Reading a minibinder's interface with redox-active disulfide protein 2

The surface this binder covers is a largely uncharged patch made of a helical stretch, the loop that follows it and part of the neighboring strands. It belongs to bacterial redox-active disulfide protein 2, and the binder, 92 residues long, meets it with its first two helices. Every structure and binding effect described here comes from computation, not from experiment.

Target sequence: MVRKKKEQGIKILGSGCSKCLALEKSAREALAELNVEENIDYITDFSQIASYGVMSTPALVVNRKVVSYGKVLNKDEVKELLEQNGIN

Starting binder sequence: SPDEEEGEQIVRDFLAFHRRLDRYIKSEREREEIVRKALDNARAALLRLPGADFDELVRMAERFARAESGFVARSLRSLVRVIREVKRELNN

A model of the two together, with the target as the first chain:
């Protein structure tokens, strides 16, 4: 049980609105399909969100990289992005 | 066209975002780092919109830049350069 660096893993940037909850649901379903145990961090603080340079929320961050912003992805879209960025 | 609508939304979102940065992030160094990342994200998004009218997006961003001052105006002028670069890249 080695603690991961704060910057690694999966983050959802947003205000907790319905779009953010839908993205979280898609991400949890994608992780379940991949049989991957990853925590999803919610980031709601504007300064932290802004530090990624994303101009609209929700946004998906995988291992410090913004892989999507300003839209809600379905499970398959999230799964593809996770696989492309080393979560498999 | 969906590309035209999305392109215009990117320019509007850029304006709103940088006005908010100017209000809430006081460190000039931090703001500049954020602008650089925001410009990279905007470039990537615009490259996916070959159907957008990039000349109209330039005019829109220039109009916004003239209506703003300081950090926000400078950021919008940087976006104008990015839009022009994307236009050239997509035309090649």

At the outset, the binder's first helix lays Arg20, Leu21 and Tyr24 against the target's Phe46, and Phe14 and Phe17 against its Met55. The second helix follows the target from Ala50 into the loop and reaches Tyr69 on a strand. Each step mutates the best design so far, called the reference, and is compared with it. All mutations are in the binder.

Step 1. Is a gain, a loss or no change expected from D13A+R20Y?

Result: A large predicted loss. In the reference, the binder's Asp13 only grazes the target's Met55 and Ser56, while Arg20, on the same helix, rests against the target's Phe46. The pair removes a charge at each site, and the variant cannot be placed on the target with confidence. This step alone cannot say which mutation is responsible.

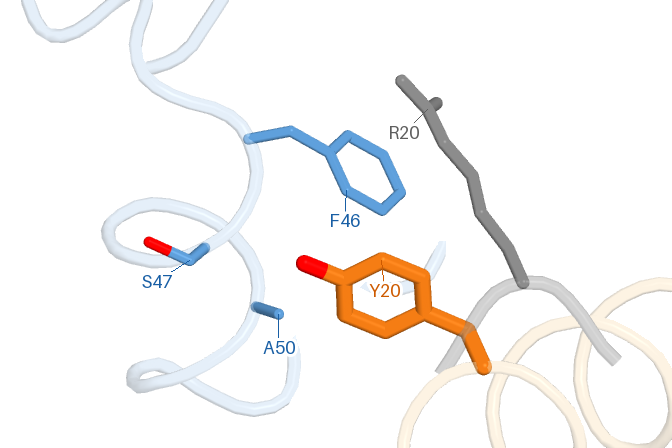
R20Y near the target's Phe46, Ser47 and Ala50, with the old side chain in gray, the new one in orange and target residues in blue. Each close-up shows one of several predicted models, with close polar atoms joined by dashes; the text follows the consensus of the predictions, so the two can differ.

Step 2. Does R20Y alone strengthen the binder's hold on the target?

Result: No, predicted binding stays roughly where it was. Tyrosine lies against the target's Phe46 as arginine did, and the binder's Ala45 picks up a contact with the target's Tyr69. An aromatic ring seems a fair substitute for arginine's long, flat-tipped side chain. That points to D13A as the trouble in step 1, at least alongside Tyr20. The starting design remains the reference.

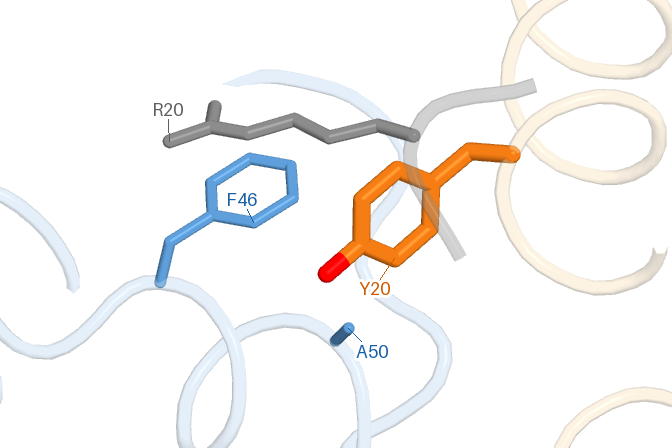
R20Y beside the target's Phe46 and Ala50.

Step 3. What's the binding verdict on D13F+A42I?

Result: Unfavorable, with much weaker binding predicted. The binder's Ala42, on the second helix, makes only glancing contact with the target's Met55 and Tyr69, so both mutations put hydrophobic bulk at the edge of the interface. No reliable bound structure emerges, leaving no new contacts to inspect and no way to divide the blame.

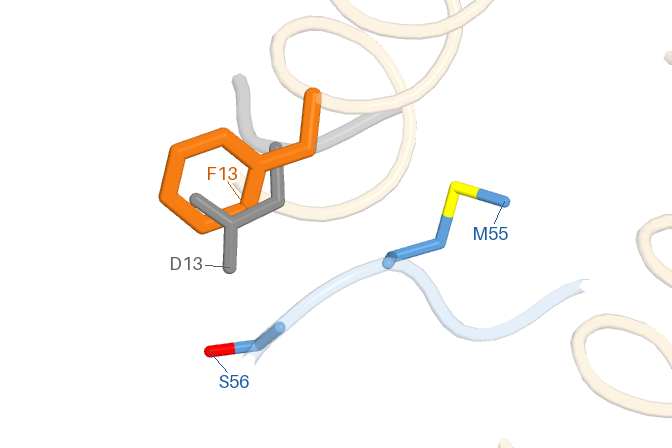
D13F near the target's Met55 and Ser56.

Step 4. How does D13F+K37T affect binding strength?

Result: Predicted strength falls sharply. The binder's Lys37, on the second helix, normally hydrogen-bonds to the backbone of the target's Ser51 and leans on Tyr52, and threonine is probably too short to do either. The variant again lacks a trustworthy placement. Every replacement of Asp13 has now accompanied a large loss, always with a second mutation, and its faint contacts do not explain why.

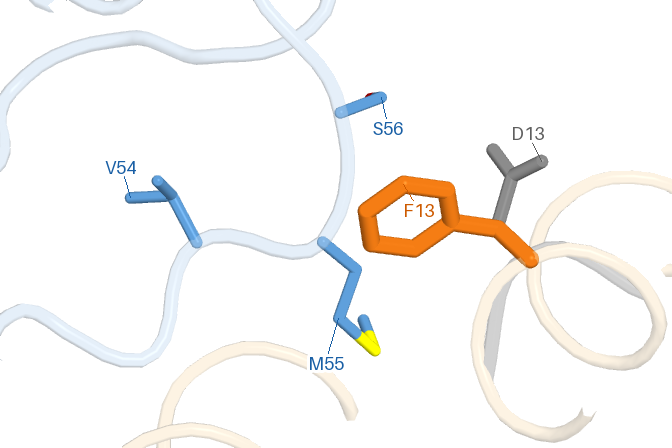
D13F with the target's Val54, Met55 and Ser56, the variant being laid onto the earlier design's pose.

Step 5. Is the A42S variant better than the reference, worse, or the same?

Result: About the same, by prediction. Serine adds a hydroxyl but brushes the target's Met55 and Tyr69 as lightly as alanine does. This peripheral position appears to tolerate a small polar group, and the reference is unchanged.

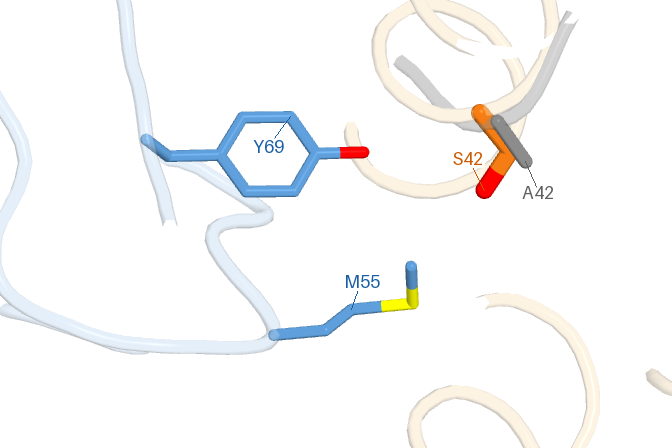
A42S near the target's Met55 and Tyr69.

Step 6. Gain, loss or no change from F17K?

Result: A large loss is predicted. The binder's Phe17 reaches from the first helix to cover the target's Ala50, Gly53, Val54 and Met55. With lysine there, no dependable complex is obtained. The likely reason is that a broad nonpolar ring gives way to a charge, which is costly to bury without an acidic partner.

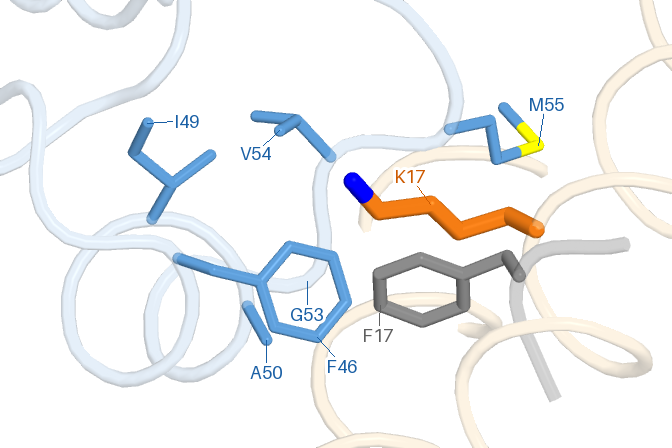
F17K among the target's Phe46, Ile49, Ala50, Gly53, Val54 and Met55.

Step 7. Does K37Y+N41Q tighten the binder's grip?

Result: No, modelled binding gets much weaker. These positions lie a turn apart on the second helix. Lys37 hydrogen-bonds to the target backbone at Ser51, and Asn41 does so at Tyr52 and Gly53 while also touching Tyr69. A rigid ring and a longer amide may disturb that geometry, but the variant's position on the target is too uncertain to tell, and neither mutation can be singled out.

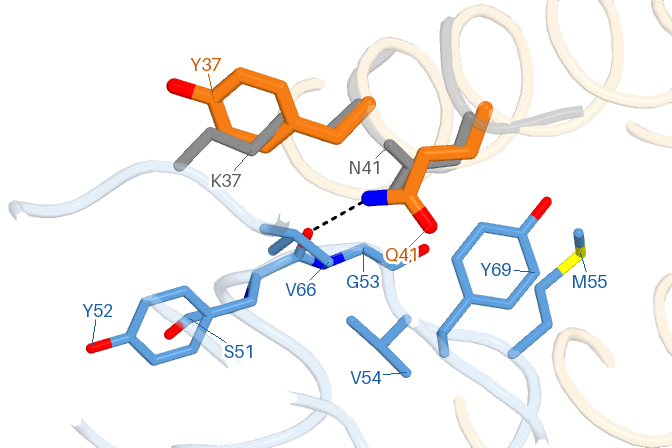
N41Q and K37Y with the target's Ser51, Tyr52, Gly53, Val54, Met55, Val66 and Tyr69.

Step 8. What's the verdict on R20I?

Result: Unfavorable, with weaker binding expected. Isoleucine still touches the target's Phe46, but the binder's Ile34 loses contact with the target's Ser51. Since arginine and tyrosine perform alike here, reach and a flat face may matter more than hydrophobicity, and short, branched isoleucine offers neither.

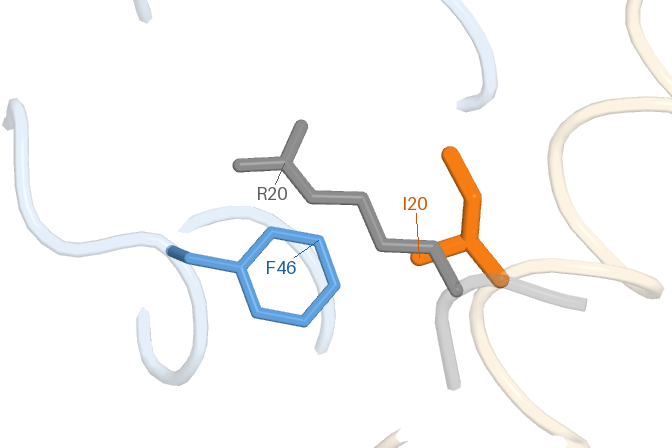
R20I beside the target's Phe46.

Step 9. What is the impact of F17Y+R20K on binding?

Result: Computed binding strength decreases. The binder's Tyr17 stays against the target's Gly53, Val54 and Met55 and forms a hydrogen bond to the backbone of Ala50. Lys20 still meets the target's Phe46, but the binder's Ala38 comes away from Met55. The added hydroxyl might shift the fit, or lysine might cover Phe46 less well. Either way, the new hydrogen bond is not enough to displace the reference.

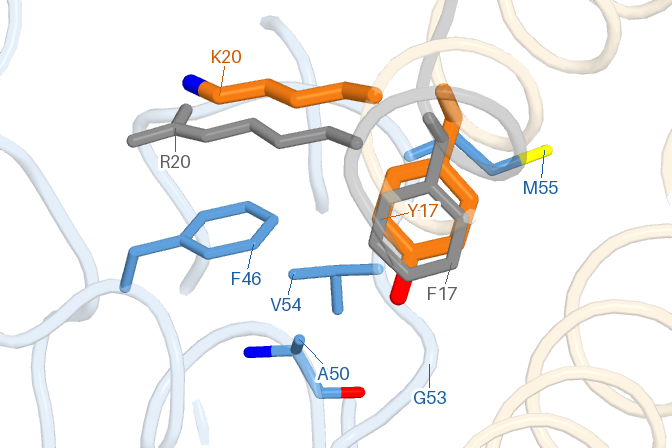
F17Y and R20K with the target's Phe46, Ala50, Gly53, Val54 and Met55.

Step 10. Compared with the reference, is Y24E+A42T better, worse, or the same?

Result: Better, according to the prediction. At the end of the binder's first helix, Glu24 rests against the target's Phe46 as tyrosine did. Thr42, like alanine, only skims the target's Met55 and Tyr69, and the binder's Phe17 loses its contact with Gly53. These contacts do not account for the gain, and neither mutation is tested alone. Both are carried forward in the new reference.

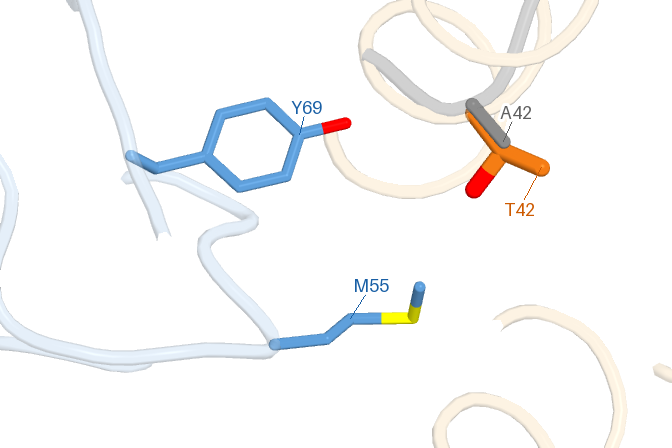
A42T near the target's Met55 and Tyr69.

Step 11. Does N41L bring a gain, a loss or no change?

Result: A predicted gain. The binder gives up Asn41's hydrogen bonds to the target backbone at Tyr52 and Gly53. In exchange, leucine nestles against the target's Gly53, Val54, Val66 and Tyr69, while its own backbone keeps the hydrogen bond to Tyr69. Covering this nonpolar spot between loop and strand is apparently worth more than polar bonds that water can also supply. The reference now carries Y24E+N41L+A42T.

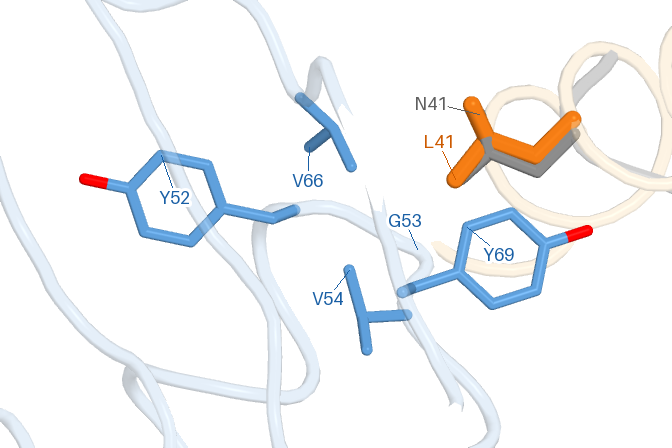
N41L among the target's Tyr52, Gly53, Val54, Val66 and Tyr69.

Step 12. Does F17V strengthen the hold on the target?

Result: No, binding is predicted to weaken. In the current reference, the binder's Phe17 spans the target's Phe46, Ala50, Val54 and Met55. Valine keeps Phe46 and Met55 but misses Ala50 and Val54, and a new contact between the binder's His18 and the target's Met55 does not compensate. The site seems to need size as well as nonpolar character, so phenylalanine stays.

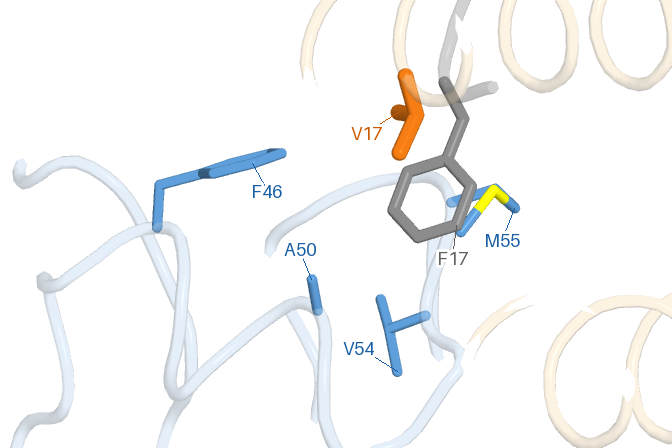
F17V with the target's Phe46, Ala50, Val54 and Met55.

Step 13. What's the binding verdict on E30R?

Result: Indifferent, with no real change predicted. The binder's Glu30, early in the second helix, hardly reaches the target's Ser47, whereas arginine hydrogen-bonds to both its side chain and its backbone. At the exposed rim, such bonds may only repay the cost of displacing water and restraining a flexible side chain. The mutation is not kept.

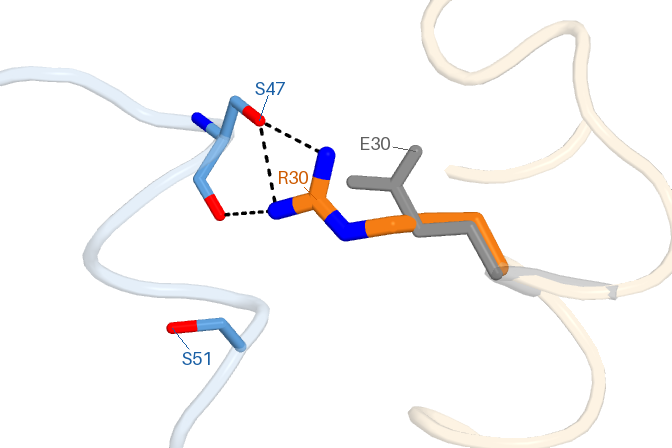
E30R near the target's Ser47 and Ser51.

Step 14. What does K37T on its own do to binding strength?

Result: It decreases greatly in the model. Threonine touches the target's Gly53 but gives up both the hydrogen bond to Ser51 and the contact with Tyr52. The binder's Leu41 also loses its packing and its backbone hydrogen bond with the target's Tyr69, suggesting that Lys37 helps seat the second helix. K37T could therefore have contributed to the loss in step 4, although the reference has changed since.

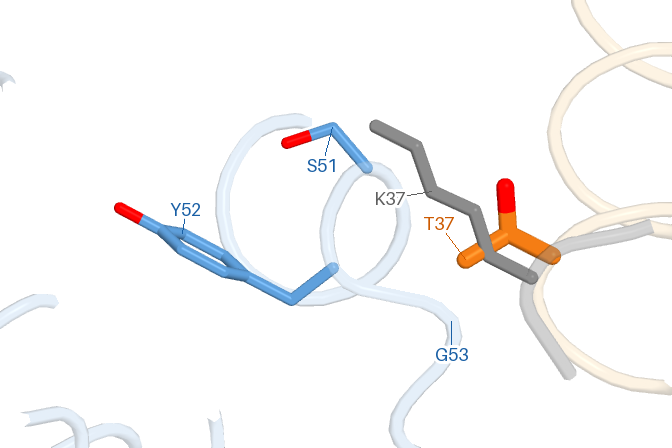
K37T beside the target's Ser51, Tyr52 and Gly53.

Step 15. Is the E24D+L41R variant better, worse, or the same?

Result: Predicted to be worse. The binder's shorter Asp24 still touches the target's Phe46. Arg41 retains the contacts with the target's Val54, Val66 and Tyr69 and hydrogen-bonds to the backbone of Tyr52, but no longer lies against Gly53. The binder's Lys37 also parts from Tyr52, and its Ala38 from Gly53. A long, charged residue may sit poorly in this nonpolar spot, though E24D could share the blame.

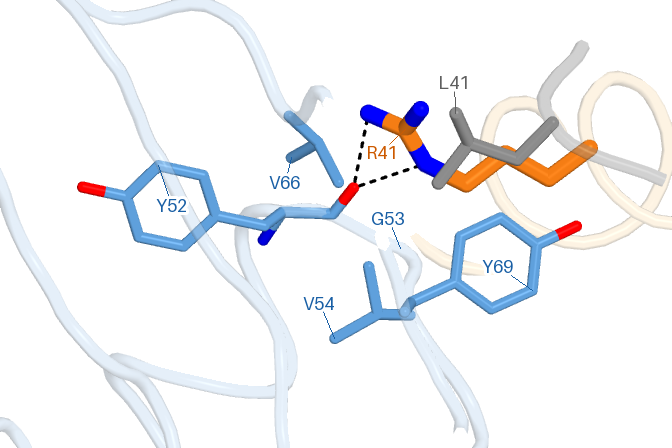
L41R with the target's Tyr52, Gly53, Val54, Val66 and Tyr69.

Step 16. Gain, loss or no change from L41M?

Result: A computed loss. Methionine meets the same target residues as leucine, namely Gly53, Val54, Val66 and Tyr69. However, the backbone hydrogen bond to Tyr69 disappears, as does the contact between the binder's Ala38 and the target's Gly53. Leucine's compact, branched shape probably lets the helix sit more snugly, and it is retained.

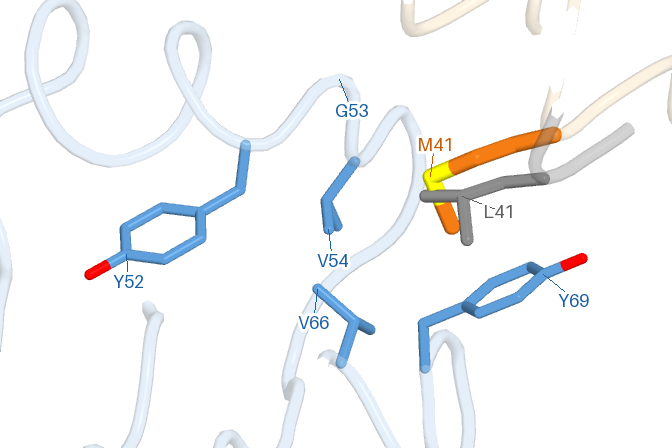
L41M among the target's Tyr52, Gly53, Val54, Val66 and Tyr69.

Step 17. Does K37M strengthen binding?

Result: No, it is predicted to become far weaker. Methionine is nearly as long as lysine and lies against the target's Ser51 and Tyr52, but it has no amino group to bond with the Ser51 backbone. The binder's Leu41 also loses the target's Val66. Threonine and methionine both forfeit that hydrogen bond, which suggests that lysine's charged tip matters and length alone is not enough.

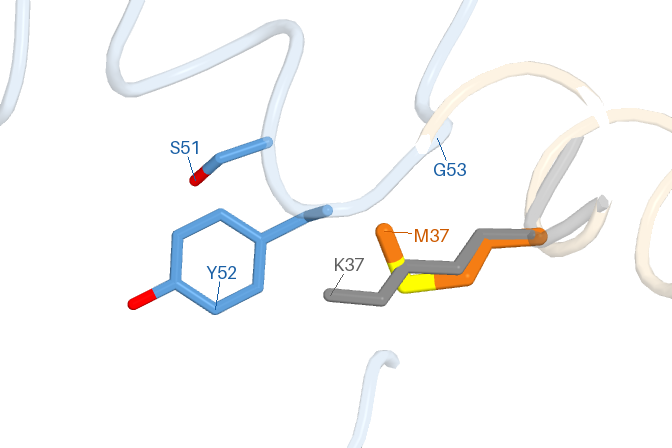
K37M beside the target's Ser51, Tyr52 and Gly53.

The best design overall is the one from step 11, carrying Y24E+N41L+A42T. It is predicted to bind far better than the starting design, and its interface is modelled with confidence.

Final binder sequence: SPDEEEGEQIVRDFLAFHRRLDREIKSEREREEIVRKALDLTRAALLRLPGADFDELVRMAERFARAESGFVARSLRSLVRVIREVKRELNN

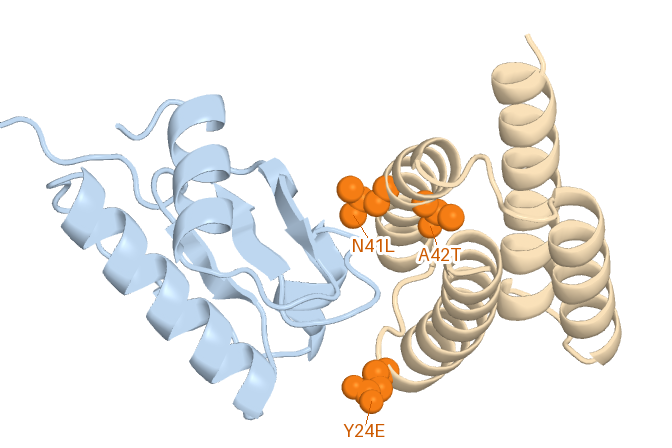
The whole final complex, with the target in pale blue, the binder in pale orange and the side chains that differ from the start as orange spheres.

What does this target want from a binder? The predictions favor well-fitted nonpolar cover together with a key hydrogen bond to the target's backbone. Binder position 17 calls for a large nonpolar ring, phenylalanine, spanning the target's Phe46, Ala50, Val54 and Met55. Position 41 does best with leucine against the target's Val54, Val66 and Tyr69. Position 37 needs lysine, which bonds to the backbone of the target's Ser51 while leaning on Tyr52. At position 20, arginine or tyrosine suits the target's Phe46. Glu24 and Thr42 are favored as a pair, for reasons the contacts leave open. The binder's Phe14, Leu21, Ile25, Ile34 and Ala38 complete the interface but were never varied.

The predictions argue against a charged or small side chain at binder position 17, isoleucine at 20, methionine in place of Leu41, and the loss of Lys37. Asp13 is safest left alone, although it was only ever changed alongside another mutation. Extra hydrogen bonds, such as those from position 30 at the rim, should not be assumed to improve predicted binding.